The target is a cupredoxin domain-containing protein, or possibly one domain of it, with this sequence: MAATHTVTMNDDFFDPQSITIPVHDSILWINRGGDDHTTTSDSPGWDSGVVHPGGSFMHQFDTPGTFPYHCEIHAAVMKGTVVVTP

The starting design is a minibinder of 80 residues: GSSSSAADEAELRALGRKAGRGEMTLADFPRFLELLDRTGLRMSDRAIRANIEAQPPEVQAYMRRKHEEFKRRRAARAAQ

In silico complex, binder last:
């Protein structure tokens, strides 16, 4: 059974910044800050659109790899990485 | 309308990426602030200052003035 892992979006960082999950697991991003945020892969993959404070976005990862991502509102400083293991 | 909102958000996010690269022009910054108002996106003054500080030094004074005007406009609306 696949599991769900949590990453929080804060003003202006992801926590944890880097997360490692097994393939076929999901990440739930939760916005616990006061600003709007996105979680958006650097390469084509996922894009939450705007996630308001208290909102969330979930994505299942079905391909192993390393997936850097960012917040498009705070792109200079707000970056993270998802590592998906086989 | 909703199509205008989607286009505004797309433009705002493109300007956000440009700000992240330190590549905003003088015209880009007032447009970015206008789009924050038009979209209703929540971005703190601290975060806006960080965008200014990522730009070349020669444009920062202008951008700070525009940010102060934006803050005054928001404060005036909140008082009504």
């Amino acid at each position: 059974m696949a599991a769900t892992h949590t990453v929080t979006m804060n003003d202006d960082f992801f926590d944890p910044q880097s997360i490692t999950i097994p393939v076929h697991d999901s990440i739930l991003w939760i916005n616990r800050g006061g600003d709007d945020h996105t979680t958006t892969s650097d390469s084509p993959g996922w894009d939450s659109g705007v996630v308001h404070p208290g909102g969330s976005f979930m994505h299942q990862f079905d391909t192993p790899g390393t997936f850097p991502y960012h917040c498009e509102i705070h792109a200079a400083v707000m970056k993270g990485t998802v590592v998906v293991t086989p | 309308g909703s199509s205008s909102s989607a286009a505004d958000e797309a433009e705002l996010r493109a300007l956000g990426r440009k700000a992240g690269r330190g590549e905003m022009t003088l015209a880009d910054f007032p447009r970015f602030l206008e789009l924050l108002d038009r979209t209703g996106l929540r971005m703190s003054d601290r975060a806006i200052r960080a965008n200014i500080e990522a730009q070349p030094p020669e444009v920062q004074a202008y951008m700070r003035r525009k940010h102060e005007e934006f803050k005054r406009r928001r404060a005036a609306r909140a008082a009504q």

The site on the target is made of loops. It is rich in acidic residues (Asp11, Asp12, Asp35, Asp36, Asp47 and Glu72), with nonpolar surface at Val50, Pro53, Ile73, Ala75 and Ala76. Every structure and outcome here is computed, and none has been measured in a laboratory.

In the starting model, the binder's first helix presents Arg13 and Arg17 to the target's Glu72. A binder loop running from Leu41 to Ser44 lies against the target's Asp35, Asp36 and Ile73, and Arg46, on the third helix, pairs with the target's Asp12. Each round is compared with the working design, meaning the best so far, and replacements carry forward only when they improve on it.

Round 1 puts isoleucine in place of Arg13, glutamate in place of Arg17 and methionine in place of Arg46, for a large predicted loss. Arg13 forms salt bridges with the target's Asp47 and Glu72 and a hydrogen bond to Thr40, while Arg17 pairs with Glu72 and Arg46 with Asp12. The variant cannot be placed reliably on the target. Trading these positive charges for neutral or negative groups probably suits an acidic site badly, though no single replacement can be blamed.

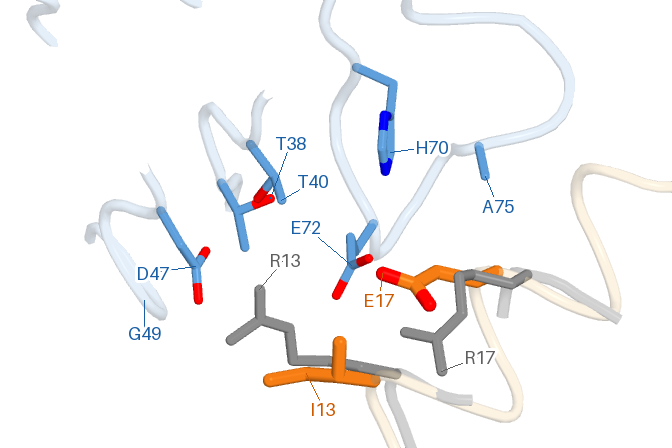
Isoleucine and glutamate in place of Arg13 and Arg17, overlaid on the earlier pose near the target's Thr40, Asp47 and Glu72, with old side chains gray, new ones orange and target residues blue. Only one of the repeated predictions is pictured each time, with dashes for its possible hydrogen bonds; the text goes by what most predictions agree on, which may be fewer bonds.

With lysine in place of Leu41, round 2 scores far below the working design. The leucine rests against the target's Asp36, Val50 and Ile73, and the lysine variant has no dependable pose. Even with an aspartate nearby, a charge is likely costly in this partly nonpolar spot, where it would have to shed water.

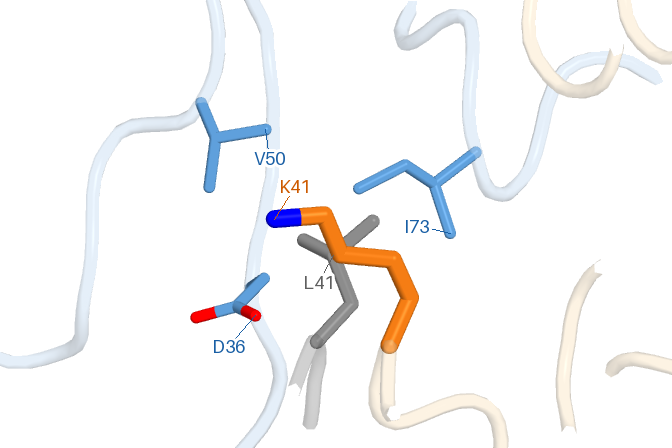
Lysine in place of Leu41, with the target's Asp36, Val50 and Ile73.

Round 3, tyrosine in place of Arg17, gives a poorer predicted binder. Arginine both lies against the target's Glu72 and pairs with its charge. The variant's position is uncertain, so its contacts cannot be read, but a neutral tyrosine cannot supply that salt bridge.

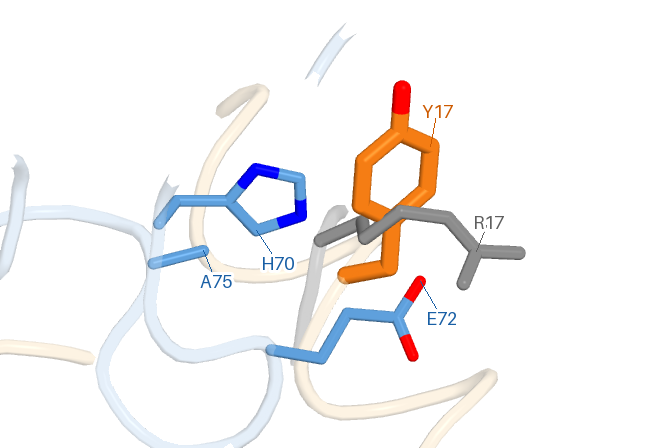
Tyrosine in place of Arg17, with the target's His70, Glu72 and Ala75.

Round 4 combines glycine in place of Arg13, leucine in place of Arg17 and methionine in place of Arg42. The predicted effect is strongly negative, and no trustworthy pose emerges. The arginines that pair with the target's Asp47 and Glu72 are gone, as is the one lying along Asp35, Asp36 and Pro53. Lost charge is a plausible cause, and glycine may also loosen the helix, but these effects cannot be separated.

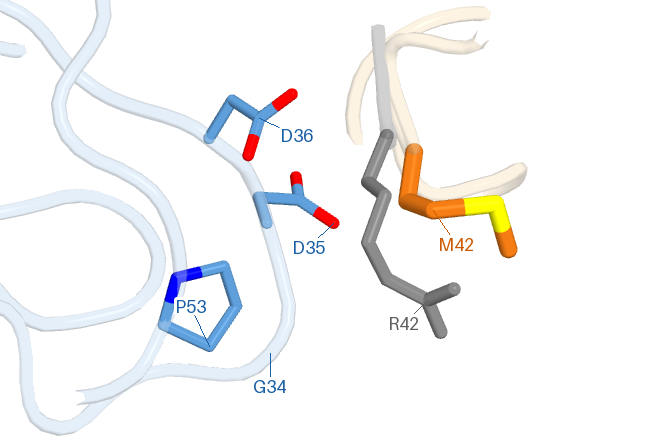
Methionine in place of Arg42, overlaid on the earlier pose beside the target's Asp35, Asp36 and Pro53.

Lysine in place of Arg42, in round 5, brings a predicted gain. Like the arginine, it lies against the target's Asp35, Asp36 and Pro53, and its backbone hydrogen-bonds to that of Asp36. The positive charge is preserved beside the aspartates, but the unchanged contacts do not explain why lysine does better. Lys42 joins the working design.

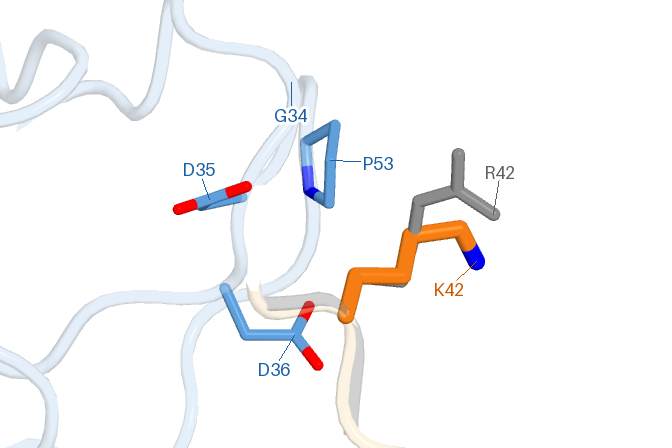
Lysine in place of Arg42, with the target's Asp35, Asp36 and Pro53.

Round 6 tries serine in place of Gly20, and the variant underperforms badly in silico. The glycine, in the first helix, only grazes the target's Ala75 and Ala76. Serine presses on Ala75, while elsewhere the binder's Ala47 meets the target's His74 and Lys42 stops packing against Asp36. This suggests a close approach at which even a small side chain shifts the binder.

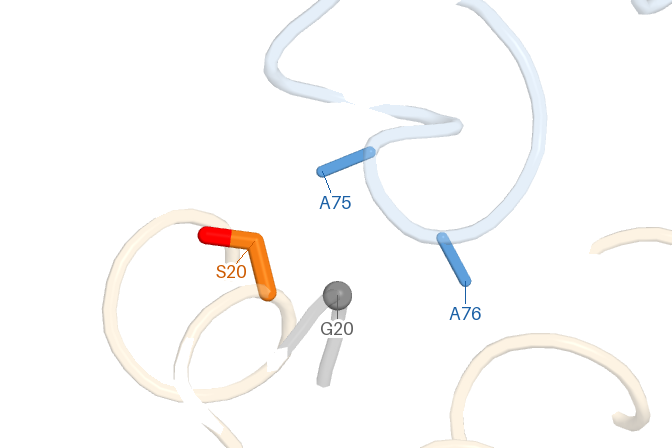
Serine in place of Gly20, with the target's Ala75 and Ala76.

In round 7, isoleucine in place of Lys42 scores below the working design. It touches the same target residues, Asp35, Asp36 and Pro53, and keeps the backbone hydrogen bonding to Asp36. The contacts leave the loss unexplained, although a positive charge may help near the aspartates even without a salt bridge.

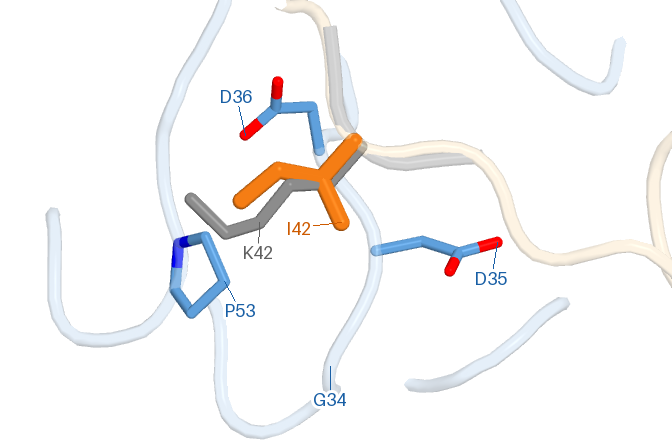
Isoleucine in place of Lys42, with the target's Asp35, Asp36 and Pro53.

Round 8 puts isoleucine in place of Leu41 and yields a better predicted binder. In the working design the leucine touches the target's Asp36 and Ile73. Isoleucine also reaches Val50, and the binder's Met43 picks up contact with the target's His74. The two side chains are equal in size and both nonpolar, so branching nearer the backbone may simply seat the loop better. Ile41 is kept.

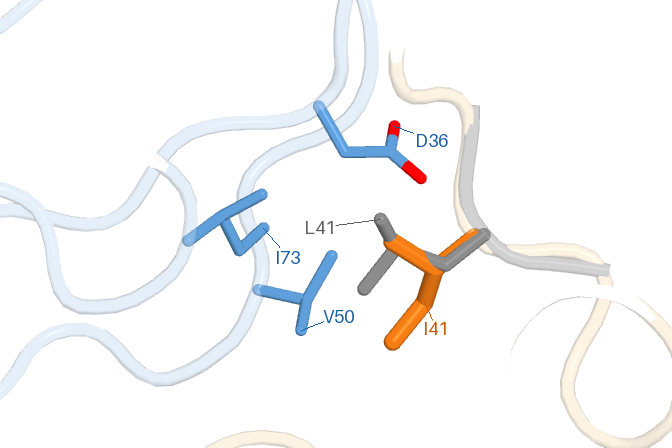
Isoleucine in place of Leu41, with the target's Asp36, Val50 and Ile73.

Glutamine in place of Ile41 gives round 9 a large predicted loss. It still meets the target's Asp36 and Ile73 but no longer Val50. As with lysine earlier, the likely problem is a polar group set against a surface better matched by hydrocarbon.

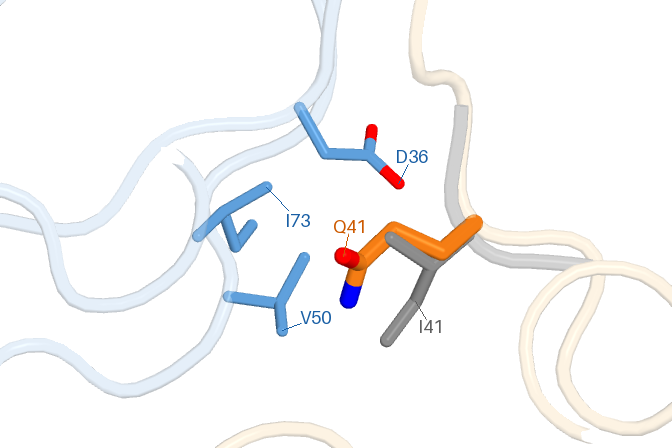
Glutamine in place of Ile41, with the target's Asp36, Val50 and Ile73.

Round 10 brings threonine in place of Glu9, alanine in place of Ser44 and threonine in place of Ala54, and the variant outperforms the working design in silico. Thr9 only brushes the target's Val50, where the glutamate rested. Ala44 gives up serine's side-chain hydrogen bond to the target's Asp35 but retains the one from its backbone. Thr54 settles against the target's Ala76, which alanine hardly reached, and the binder's Arg46 adds packing and a salt bridge with Asp11. The new contacts or the removal of a negative charge could each help, so the credit stays shared, and all three replacements carry forward.

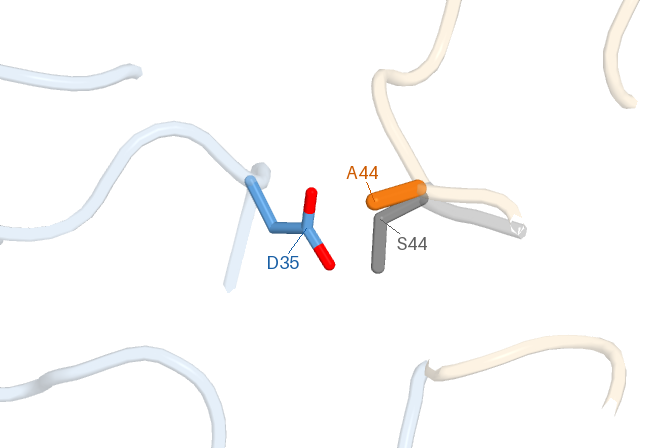
Alanine in place of Ser44, with the target's Asp35.

For round 11, with phenylalanine in place of Ile41, the predicted effect is strongly negative. Isoleucine at this stage touches the target's Asp36 and Ile73, and the ring adds Val50. The binder's Leu12, Arg13 and Phe32 also come against Ile73, while Met43 loses the target's His74. Added contact need not mean a better fit: the bulky ring seems to rearrange the interface, and reaching Val50 is evidently not enough.

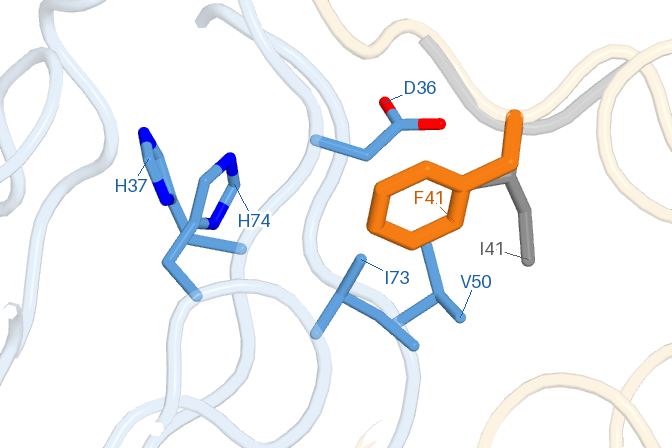
Phenylalanine in place of Ile41, with the target's Asp36, Val50, Ile73 and His74.

Round 12 puts serine in place of Arg13, histidine in place of Lys42 and glutamate in place of Arg46, making a far poorer predicted binder. Its placement on the target is unreliable. Serine cannot reproduce the salt bridges to the target's Asp47 and Glu72, histidine is mostly uncharged at neutral pH, and glutamate brings a like charge to where Arg46 pairs with Asp11, Asp12 and Asp35. Any or all of these could contribute.

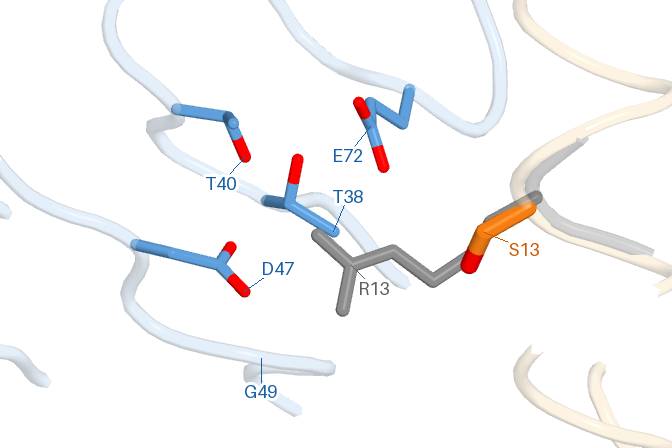
Serine in place of Arg13, overlaid on the earlier pose near the target's Thr40, Asp47 and Glu72.

Tryptophan in place of Phe70, in round 13, scores about level with the working design. Neither side chain, on the binder's fourth helix, makes lasting contact with the target, which fits the lack of effect. Phe70 stays.

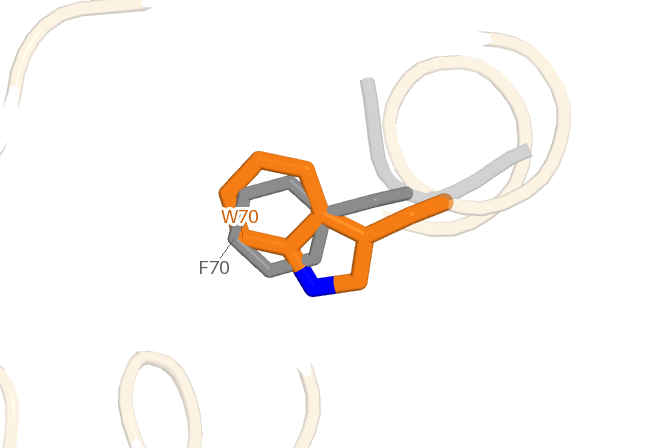
Tryptophan in place of Phe70, with no target residue near enough to be drawn.

Round 14 tests phenylalanine in place of Met43, and the result is a predicted loss. Both lie against the target's Ile73 and His74, but with the ring present the binder's Ile41 loses contact with Asp36. Flexible methionine may adapt to this surface, whereas a rigid ring nudges the loop.

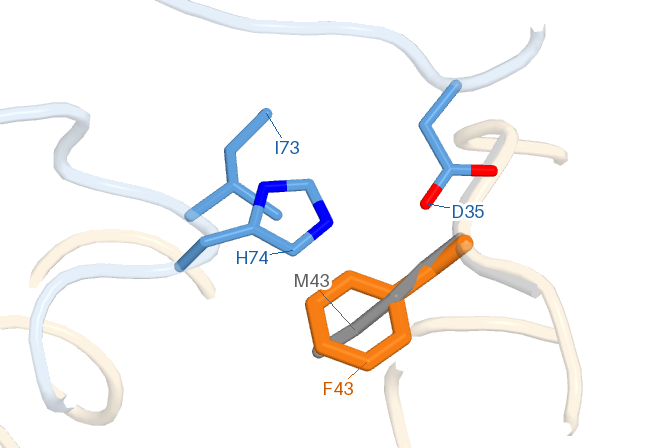
Phenylalanine in place of Met43, with the target's Asp35, Ile73 and His74.

With isoleucine in place of Arg17, round 15 underperforms in silico. Isoleucine still packs against the target's Glu72 and adds His70, but the salt bridge is gone. Taken with the tyrosine result, this suggests that nonpolar contact does not make up for the charge here.

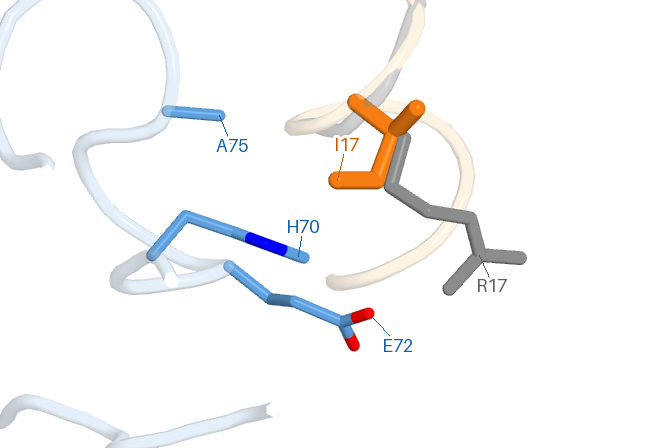
Isoleucine in place of Arg17, with the target's His70, Glu72 and Ala75.

Round 16, tyrosine in place of Ile41, scores far below the working design. Isoleucine sits against the target's Asp36 and Ile73, whereas the tyrosine variant cannot be positioned with confidence. Tyrosine plausibly combines both drawbacks suggested at this position, the bulk of a ring and a polar tip.

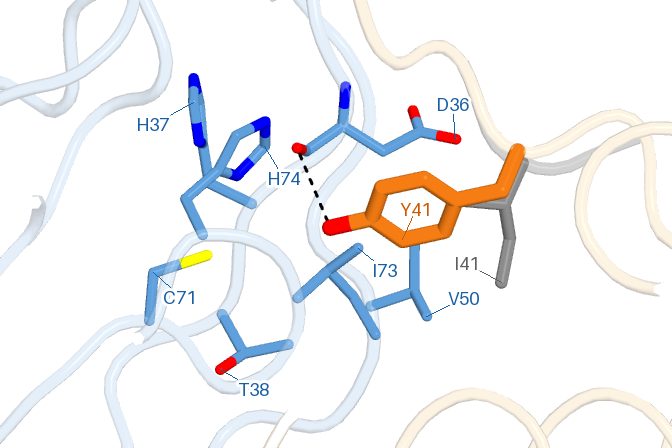
Tyrosine in place of Ile41, with the target's Asp36, Val50, Ile73 and His74.

Round 17 introduces glutamate in place of Met43, valine in place of Ala44 and valine in place of Ala47, for a large predicted loss. Met43 covers the target's Ile73 and His74, Ala44 hydrogen-bonds to Asp35 through its backbone, and Ala47 skims Asp12, Asp35 and His74. No reliable pose remains. The glutamate may be repelled by the acidic site and the valines may crowd it, but none is tested alone.

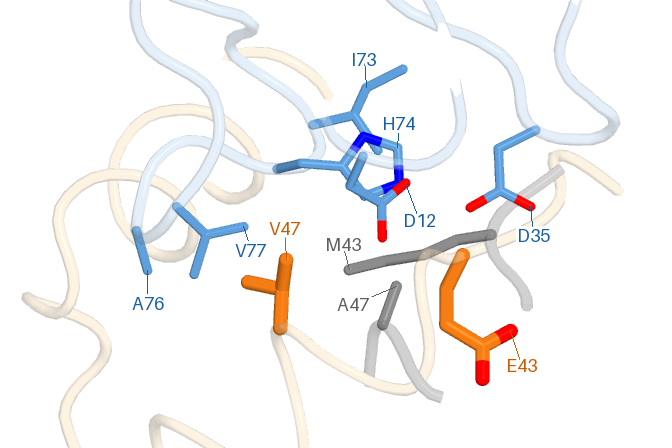
Glutamate in place of Met43 and valine in place of Ala47, overlaid on the earlier pose near the target's Asp12, Asp35, Ile73 and His74.

In round 18, phenylalanine in place of Arg46 makes a much poorer predicted binder. The ring lies against the target's Asp11 and Asp12, but arginine's salt bridges to Asp11, Asp12 and Asp35 all disappear. This cluster of carboxylates appears to need a positive partner.

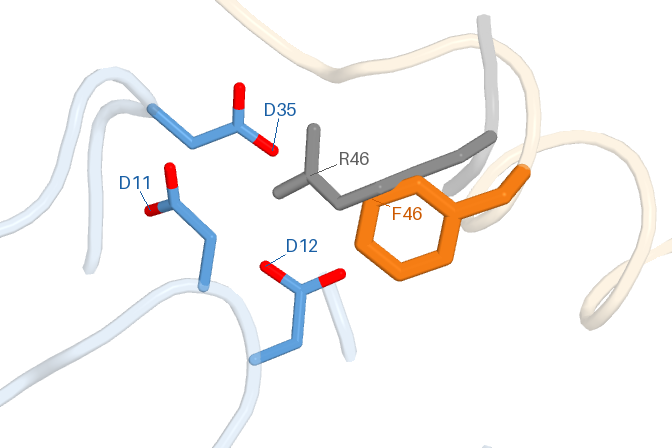
Phenylalanine in place of Arg46, with the target's Asp11, Asp12 and Asp35.

The best design overall is the one from round 10, which carries Thr9, Ile41, Lys42, Ala44 and Thr54. It scores far above the starting design, and its interface is predicted with confidence. Its sequence is: GSSSSAADTAELRALGRKAGRGEMTLADFPRFLELLDRTGIKMADRAIRANIETQPPEVQAYMRRKHEEFKRRRAARAAQ

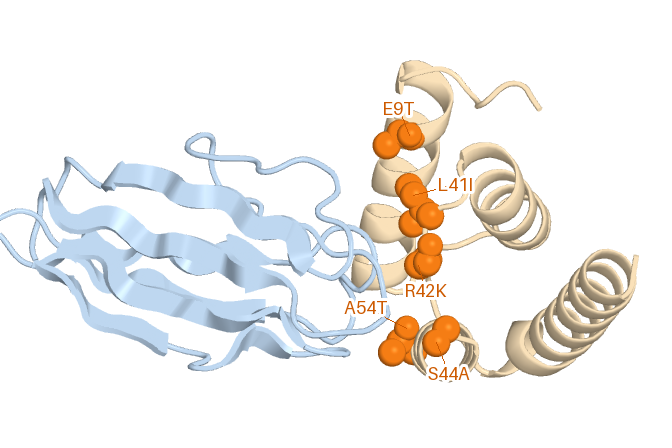
The whole final complex, with the target pale blue, the binder pale orange and the side chains that differ from the start as orange spheres.

Against this target, the predictions favor positive charges on either side of a closely fitting loop. On the binder, they favor Arg17 facing the target's Glu72 and Arg46 among Asp11, Asp12 and Asp35. Arg13, which reaches the target's Thr40, Asp47 and Glu72, also looks worth keeping, although it is only ever replaced alongside other residues.

Within the binder's loop, position 41 does best with a medium-sized, branched, nonpolar side chain against the target's Ile73, with isoleucine ahead of leucine. Position 42 favors lysine over arginine or isoleucine, its backbone bonded to the target's Asp36, and position 43 favors methionine over phenylalanine on Ile73 and His74. Thr9, Ala44 and Thr54 are supported only as a set.

The predictions argue against removing the binder's salt-bridging arginines, placing polar, charged or aromatic side chains at position 41, or enlarging Gly20 even to serine. New acidic residues facing the site appear only in combinations that score poorly, so they too seem best avoided.